Side-chain swaps in an antibody Fv against a Knr4/Smi1-like protein

The target was a Knr4/Smi1-like domain-containing protein from Gammaproteobacteria: MNSIDLFVKNWGSKSVMVPIKDHDIKELESKLNIFVPDSYKYLISTYGLVHTPNVLTKICDLSSELSEVQDFLSLEDIFSLSKLYEMTGMPKGHILFASDCKGNMFCFKLTDCARQKTDVPVWFFDHDLCTVNKVSQSFIGWLEEFNAL

The starting Fv, numbered sequentially along each chain, was: VH: DVQLQESGPSLVKPSQTLSLTCSVTGDLVRDHPWSWIRKFPGNRLEYMGYVYSPRLTGYNPSLKSRISITRDTSKNQYYLDLNSVTTEDTATYYCANLKRQYWGQGTLVTVSA VL: DIVLTQSPATLSVTPGNSVSLSCRASQSVKPFLHWYQQKSHESPRLLIKYFVLRVSGIPSRFSGSGSGTDFTLSINSVETEDFGMYFCQQSLKRIYTFGGGTKLEIK

Modelled complex:
Amino acid sequence: MNSIDLFVKNWGSKSVMVPIKDHDIKELESKLNIFVPDSYKYLISTYGLVHTPNVLTKICDLSSELSEVQDFLSLEDIFSLSKLYEMTGMPKGHILFASDCKGNMFCFKLTDCARQKTDVPVWFFDHDLCTVNKVSQSFIGWLEEFNAL
Amino acid sequence: DVQLQESGPSLVKPSQTLSLTCSVTGDLVRDHPWSWIRKFPGNRLEYMGYVYSPRLTGYNPSLKSRISITRDTSKNQYYLDLNSVTTEDTATYYCANLKRQYWGQGTLVTVSA
Amino acid sequence: DIVLTQSPATLSVTPGNSVSLSCRASQSVKPFLHWYQQKSHESPRLLIKYFVLRVSGIPSRFSGSGSGTDFTLSINSVETEDFGMYFCQQSLKRIYTFGGGTKLEIK
């Protein structure tokens, strides 16, 4: 079982998940002139927009410094919100893909999406602090941190 | 196909505790933060607070100490308790999830002697 | 606490005319400002999210705009079905707040 499958098994909601169709992903890539990482594409095309409600509780119980993830964004929200979040002082050049419960965002850098890659770093935007910090060297590594909780 | 339904008394006497239940079908209470919102006569809305888990709750400061929002994941329900009510707590009470835009139909609670 | 101040409290309009509803925040909340409509005997209905994004199914006569603290909901050519209450709501802080509302009524 790969790390992505394990992440969904460990943390994914028992609600119905609908895989995102490849055509819809290609449409987003065309609109944004990007290539999403193969690792992220695997997650959403296999499991859909995963909701991970219990990560926050576990992080709080362990007093972990890991930023919790709660929702993967819809393709419409990726398109719309990636630009709008620049209004919070977020630096340009990011693609949002997931959120915590407070509206802070996990993102990729546009420069890492300029061509097809298997995996890319994950960054976290805290809108209260107006900070963007790298939280993992790769999307798979980021999911593995939740698997280790 | 997600439905929220408020239930509880329509009349409560001053100084008593107002207790409401929200029953959820089509989704799991454990999977979301859930809120209570009320609408006063005069059409003002007030966000009362939320519950996410037993340790993760938040309440409007105006209701401080009088309010408790809890859940029972085995019954797929969540609850509002509002202590020491006065006639100014007369309102229509909604259970809701604002991120998903799930709303109950609302229940009118009148506080009167 | 983030206070949202809506004005006017009541707005009387003849159907076919255009109106603007104001919401002012006590601090910068952009883009975490949303607009709701509530008709009599109904639950609130989200019209505009993130102050500018019209929700699917909402008529194009509704639009939103604003800067950090000042937000506007515009209704071009008001229809009879548009009468009711309008609220702004902030989601910058987890304890959300609503504005006091604007009642849109027939002139």
């Amino acid at each position: 079982m790969n790390s992505i499958d394990l992440f969904v098994k460990n943390w994914g909601s028992k609600s119905v998940m609908v895989p995102i169709k490849d055509h819809d992903i290609k449409e987003l890539e065309s609109k944004l002139n990007i290539f999403v990482p193969d690792s992220y594409k695997y997650l959403i095309s296999t499991y859909g927009l995963v909701h991970t409600p219990n990560v926050l509780t576990k992080i709080c119980d362990l007093s972990s410094e890991l930023s919790e993830v709660q929702d993967f964004l819809s393709l419409e929200d990726i398109f719309s919100l990636s630009k709008l979040y620049e209004m919070t002082g977020m630096p340009k050049g990011h693609i949002l893909f997931a959120s915590d419960c407070k509206g802070n965002m996990f993102c990729f850098k546009l420069t890492d999406c300029a061509r097809q890659k298997t995996d890319v770093p994950v960054w976290f935007f805290d809108h209260d602090l107006c900070t963007v910090n790298k939280v993992s060297q790769s999307f798979i590594g980021w999911l593995e941190e939740f698997n280790a909780l | 196909d997600v439905q929220l339904q408020e239930s509880g008394p329509s009349l409560v006497k001053p100084s008593q505790t107002l207790s409401l239940t929200c029953s959820v079908t089509g989704d799991l209470v454990r999977d979301h933060p859930w809120s209570w919102i009320r609408k006063f006569p005069g059409n003002r809305l007030e966000y009362m607070g939320y519950v996410y888990s037993p340790r993760l709750t938040g309440y409007n400061p105006s209701l401080k100490s009088r309010i408790s929002i809890t859940r029972d994941t085995s019954k797929n329900q969540y609850y509002l308790d509002l202590n020491s009510v006065t006639t100014e707590d007369t309102a229509t009470y909604y259970c809701a999830n604002l991120k998903r835009q799930y709303w109950g139909q609302g229940t009118l609670v009148t506080v009167s002697a | 606490d983030i206070v949202l101040t809506q004005s006017p409290a009541t707005l009387s309009v003849t159907p076919g005319n255009s109106v603007s509803l104001s919401c002012r925040a006590s601090q910068s909340v952009k883009p975490f400002l949303h607009w709701y409509q509530q008709k009599s005997h109904e639950s609130p209905r989200l019209l505009i999210k993130y102050f500018v994004l019209r929700v699917s199914g909402i008529p194009s006569r509704f639009s939103g705009s604003g800067s950090g603290t000042d937000f506007t909901l515009s209704i071009n050519s008001v229809e009879t079905e548009d009468f009711g209450m309008y609220f702004c709501q902030q989601s910058l802080k987890r304890i959300y707040t609503f504005g006091g509302g604007t009642k849109l009524e027939i002139k």

Every structure here, and every verdict on whether binding rose, fell or held, was computed rather than measured.

1. Heavy-chain Tyr52→Arg with light-chain Arg94→His likely made a much looser binder than the start, our first working design. Tyr52 had rested against target Pro53, Leu56 and Gln70, hydrogen-bonding to Gln70 and the Pro53 backbone, while Arg94 only grazed target Cys101. The mutant could not be placed reliably, so we can only suspect the lost ring.

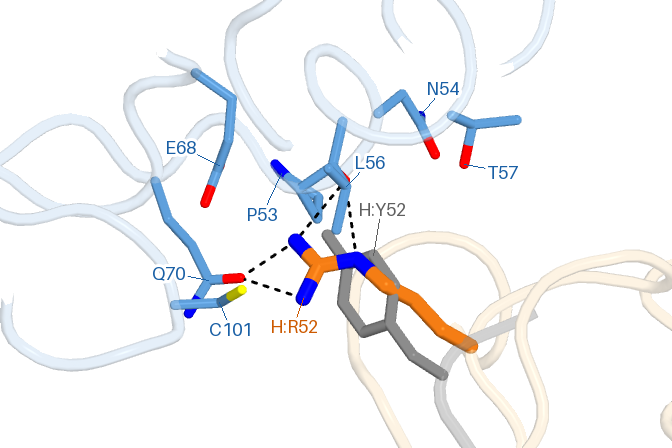
Heavy-chain Tyr52→Arg, with the old side chain gray, the new one orange, and target residues including Pro53, Leu56 and Gln70 blue. In every panel, a dashed line is a polar contact in that particular model; the description keeps to bonds found in a majority of the models.

2. With heavy-chain Pro33→Leu and light-chain Phe32→Gln, predicted recognition of the target was far poorer. Pro33 had hardly reached target Gln70, but Phe32 had lain against target Tyr85 and His127. Polar glutamine may have suited those rings badly, though no trustworthy complex emerged to show it.

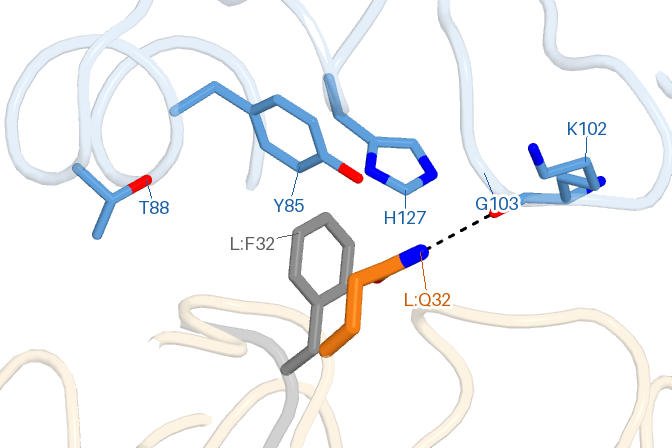
Light-chain Phe32→Gln beside target Tyr85, Thr88 and His127.

3. For heavy-chain Arg30→Glu with light-chain Lys49→His, expected binding was much weaker than the working design's. Arg30 had only brushed target Lys14, Pro53 and Asn54. Lys49, in the framework, had formed a salt bridge with target Asp77, which a mostly neutral histidine would struggle to keep. The mutant's placement was uncertain.

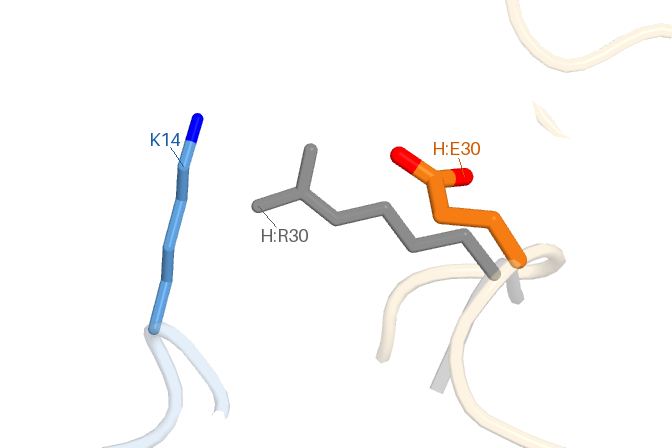
Heavy-chain Arg30→Glu beside target Lys14.

4. Heavy-chain Asp31→Asn with light-chain Tyr50→Ile likely loosened binding greatly. Asp31 had hydrogen-bonded to target Ser13 and, through its own backbone, to target His51, while Tyr50 covered target Leu81. A charge and a ring went together, and without a dependable structure we could not tell which mattered.

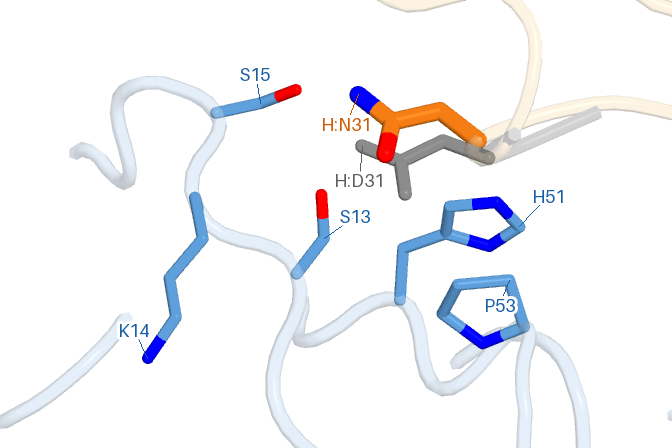
Heavy-chain Asp31→Asn, overlaid on the earlier pose, near target Ser13, His51 and Pro53.

5. In the mutant with heavy-chain Asp31→Gln and light-chain Phe32→Tyr, modelled recognition was far poorer. Glutamine meant a longer, uncharged side chain by target Ser13, and tyrosine an extra hydroxyl by target Tyr85 and His127. Either might have spoiled the fit, but again no clear binding arrangement emerged.

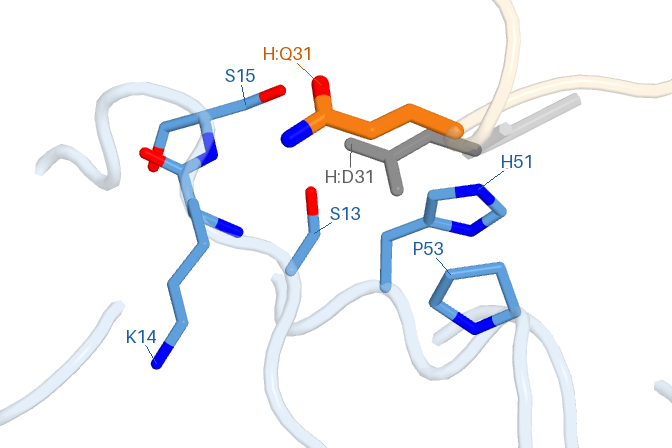
Heavy-chain Asp31→Gln, overlaid on the earlier pose, near target Ser13, His51 and Pro53.

6. For heavy-chain Leu56→Ile with light-chain Pro31→Leu, expected binding was much stronger, and both swaps entered the working design. The isoleucine kept the same partners, target Leu56 and Cys60. The new leucine reached target Tyr85 as well as Thr88, plausibly covering that helix better than proline had. Light-chain Lys30 also gained a hydrogen bond to the target's His127 backbone, while light-chain Lys93 lost its salt bridge to target Asp128.

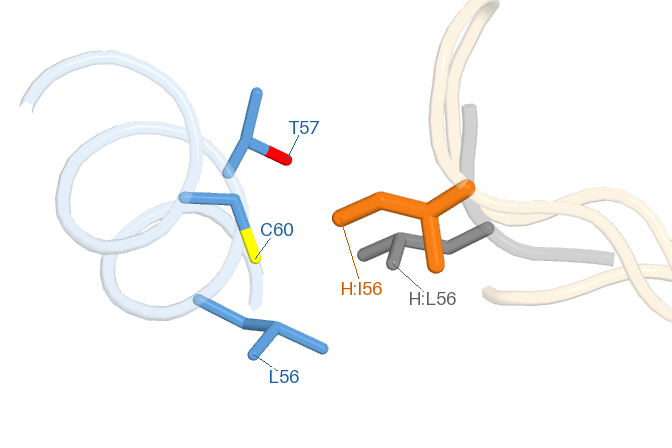
Heavy-chain Leu56→Ile beside target Leu56, Thr57 and Cys60.

7. Heavy-chain Leu28→Tyr and Pro33→Phe likely made a tighter binder, and both were carried forward. Neither old residue had held a steady contact. Now Tyr28 lay against target Lys14, and Phe33 against target Leu56 and Cys101, suggesting that the rings covered unused surface. Elsewhere, heavy-chain His32 met target His51, heavy-chain Tyr52 lost its hydrogen bond to target Gln70, and heavy-chain Arg30 came close to target Lys14, another positive charge.

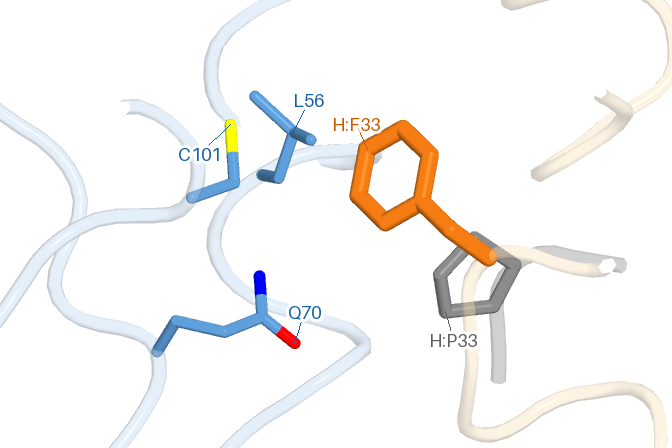
Heavy-chain Pro33→Phe among target Leu56, Gln70 and Cys101.

8. With heavy-chain Asp27→His and light-chain Leu53→Val, predicted recognition was far poorer than the working design's. Histidine gave up the aspartate's hydrogen bond to target Ser15. Valine, one carbon shorter, scarcely reached target Ser80 and Leu84, where leucine had nestled. Either loss could have contributed.

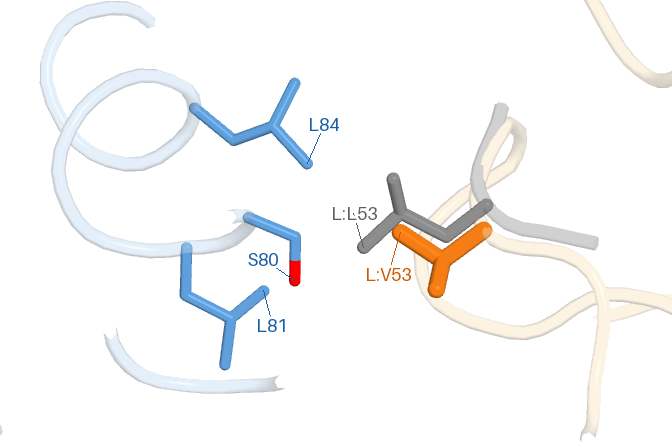
Light-chain Leu53→Val facing target Ser80, Leu81 and Leu84.

9. For heavy-chain Tyr28→Phe and Ser53→Tyr, expected binding was weaker. Phe28 still met target Lys14, and Tyr53 added contact with target Asn54 and a backbone hydrogen bond to target Thr57, which serine had only skimmed. But heavy-chain Ile56 left target Cys60 and light-chain Phe51 left target Leu84, so the added bulk may have shifted the fit.

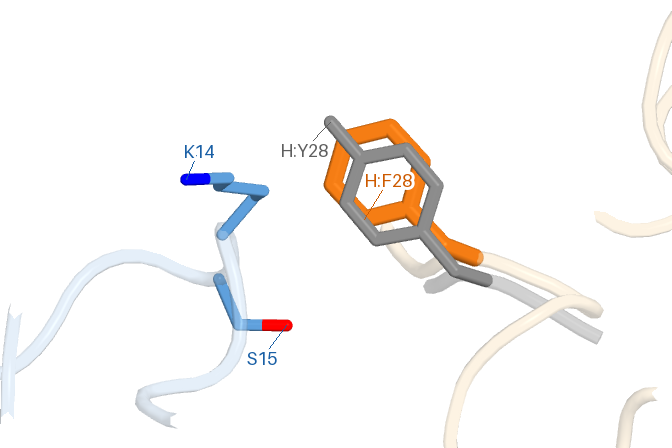
Heavy-chain Tyr28→Phe beside target Lys14 and Ser15.

10. Heavy-chain Phe33→Leu and Arg55→Tyr likely made a looser binder. Neither newcomer touched the target steadily, so the packing against target Leu56 and Cys101 and the salt bridge to target Asp61 both disappeared. Leucine presumably lacked the reach, and tyrosine the charge.

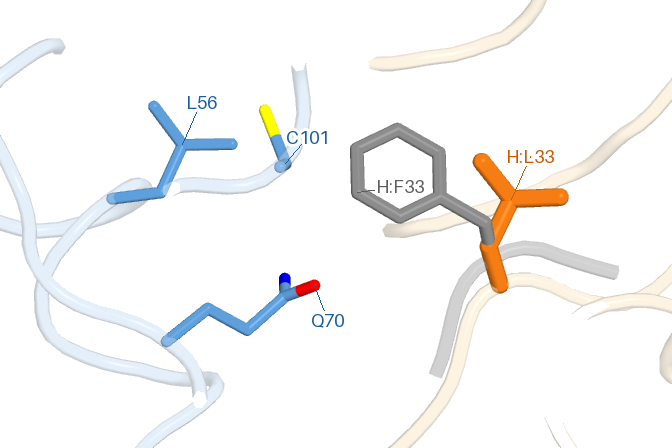
Heavy-chain Phe33→Leu among target Leu56, Gln70 and Cys101.

11. In the heavy-chain Tyr28→Phe and Tyr52→Ser mutant, computed recognition was poorer. Phe28 again stayed on target Lys14, but little Ser52 lost the tyrosine's hold on target Pro53 and Leu56. A new salt bridge from light-chain Lys30 to target Asp128 apparently did not make up the difference.

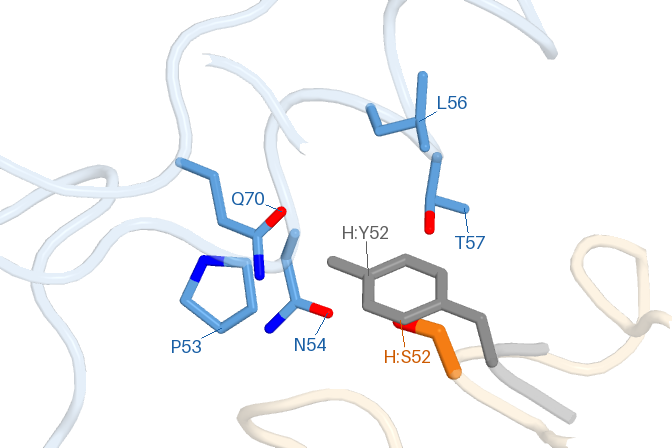
Heavy-chain Tyr52→Ser near target Pro53, Leu56 and Gln70.

12. For heavy-chain Asp31→Ser with light-chain Leu31→Thr, expected binding was much weaker. Serine kept the contacts with target His51 and Pro53 but not the hydrogen bond to Ser13, and heavy-chain Asp27 lost its bond to target Ser15. Leucine had spanned target Leu84, Tyr85 and Thr88, whereas the smaller, more polar threonine retained only Thr88.

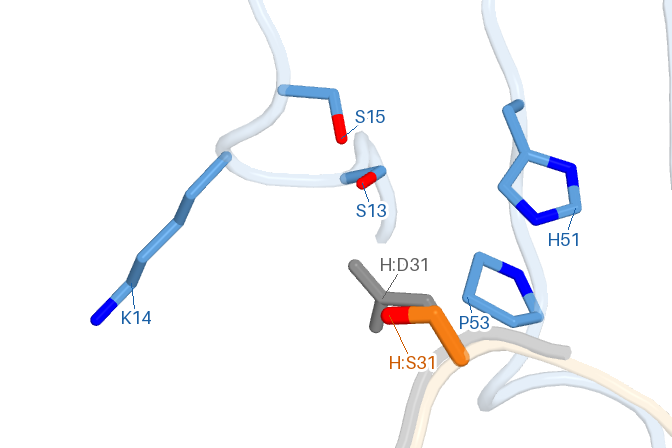
Heavy-chain Asp31→Ser near target Ser13, Ser15, His51 and Pro53.

13. Heavy-chain Arg55→Lys with light-chain Leu53→Tyr likely loosened binding. Lysine preserved the salt bridge to target Asp61, and tyrosine added hydrogen bonds to target Glu76 and Asp77. However, target Leu84 lost contact with both light-chain position 53 and light-chain Phe51, and heavy-chain Asp31 lost its bond to target Ser13. Perhaps the new polar bonds, which compete with water, were a poor trade for hydrophobic cover.

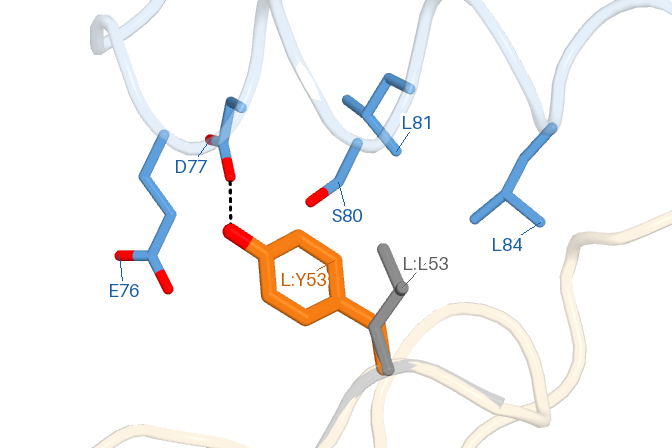
Light-chain Leu53→Tyr facing target Glu76, Asp77, Ser80, Leu81 and Leu84.

14. With heavy-chain Tyr52→Glu and Arg55→Ile, modelled recognition was poorer. Glutamate made only glancing contact with target Pro53 and Leu56, a nonpolar patch that probably suited the ring better, and isoleucine could not pair with target Asp61. Heavy-chain Phe33 also came away from target Leu56 and Cys101.

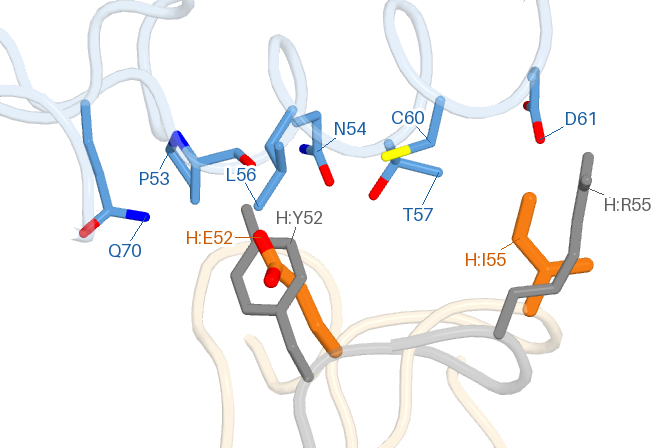
Heavy-chain Tyr52→Glu and Arg55→Ile near target Pro53, Leu56, Cys60 and Asp61.

15. For heavy-chain Arg30→Glu and Tyr52→Phe, expected binding was stronger, and both joined the working design. Glu30 replaced the like-charge encounter with target Lys14 by a salt bridge. Phe52 stayed against target Pro53 and Leu56 without the hydroxyl's hydrogen bond, suggesting that the ring was what counted. Heavy-chain Asp31 lost its bond to target Ser13 here too. Remember that Arg30→Glu also appeared in mutant 3, with a different partner and background: a losing pair need not mean two harmful swaps.

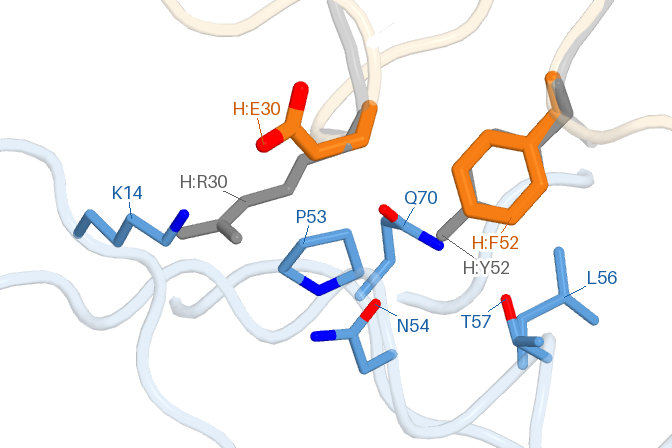
Heavy-chain Arg30→Glu and Tyr52→Phe near target Lys14, Pro53 and Leu56.

16. Heavy-chain Ile56→Leu with light-chain Leu53→Phe likely made a looser binder than the new working design. The restored leucine touched target Leu56 but no longer Cys60. Phenylalanine kept target Ser80 and Leu84 and added Leu81, so the Cys60 contact was the visible loss. Since leucine had reached Cys60 in the starting design, the contacts explained this only partly.

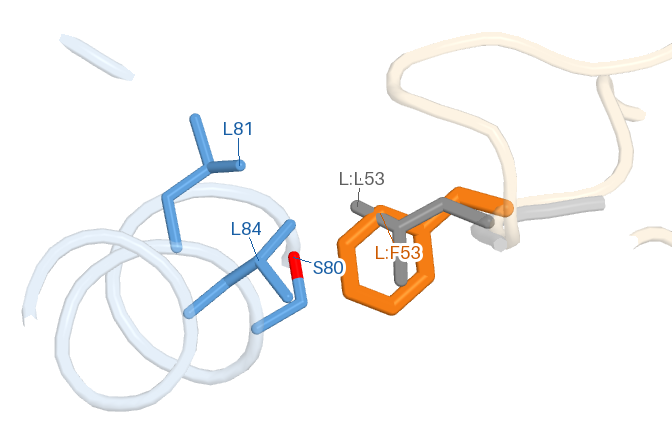
Light-chain Leu53→Phe facing target Ser80, Leu81 and Leu84.

17. With heavy-chain Phe52→Leu and light-chain Phe32→Leu, predicted recognition was poorer. Leu52 kept target Pro53 but lost Leu56, while Leu32 kept target His127 but lost Tyr85 and Thr88. Both sites stayed hydrophobic, so the breadth of the rings may have been what was missing.

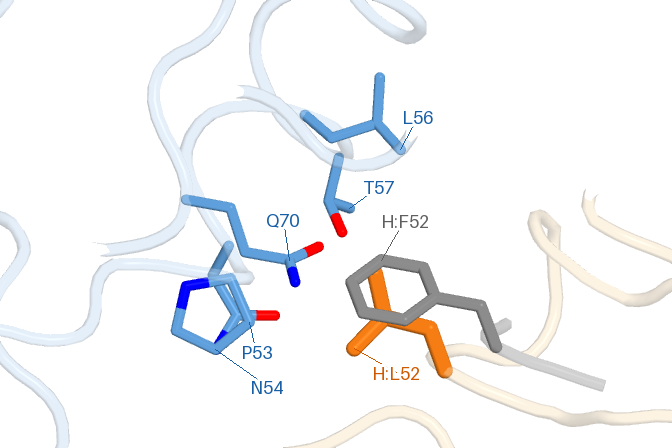
Heavy-chain Phe52→Leu near target Pro53, Leu56 and Gln70.

The best design overall was mutant 15, predicted to bind far better than the start. It carried heavy-chain Leu28→Tyr, Arg30→Glu, Pro33→Phe, Tyr52→Phe and Leu56→Ile, plus light-chain Pro31→Leu.

Its sequence was: VH: DVQLQESGPSLVKPSQTLSLTCSVTGDYVEDHFWSWIRKFPGNRLEYMGYVFSPRITGYNPSLKSRISITRDTSKNQYYLDLNSVTTEDTATYYCANLKRQYWGQGTLVTVSA VL: DIVLTQSPATLSVTPGNSVSLSCRASQSVKLFLHWYQQKSHESPRLLIKYFVLRVSGIPSRFSGSGSGTDFTLSINSVETEDFGMYFCQQSLKRIYTFGGGTKLEIK

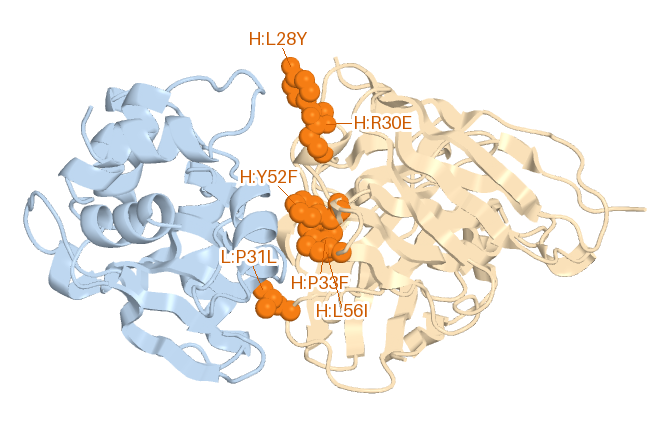
The final complex, with the target pale blue, the binder pale orange, and side chains that differ from the start as orange spheres.

So what did this target want? Swaps always came in pairs, so preferences at single positions remain inferences. Around target Pro53, Leu56, Cys60 and Cys101, the predictions favored aromatic rings at heavy-chain 33 and 52, with isoleucine at 56. Beside target Lys14, they favored heavy-chain Tyr28 and Glu30. Along the target helix from Ser80 to Thr88, they favored hydrophobic cover from light-chain Leu31, Phe32 and Leu53, alongside Tyr50, Phe51 and Val52.

The favored design also met the target's acids with positive charges: heavy-chain Arg55 at Asp61, light-chain Lys49 at Asp77, and heavy-chain Lys99 and Arg100, never varied, at Asp71. It kept heavy-chain Asp27 and Asp31 by target Ser15 and His51.

The predictions argued against replacing the central rings with smaller or polar side chains, removing those charges, or resizing light-chain Leu53. They also gave little reason to chase new hydrogen bonds at the expense of existing hydrophobic packing.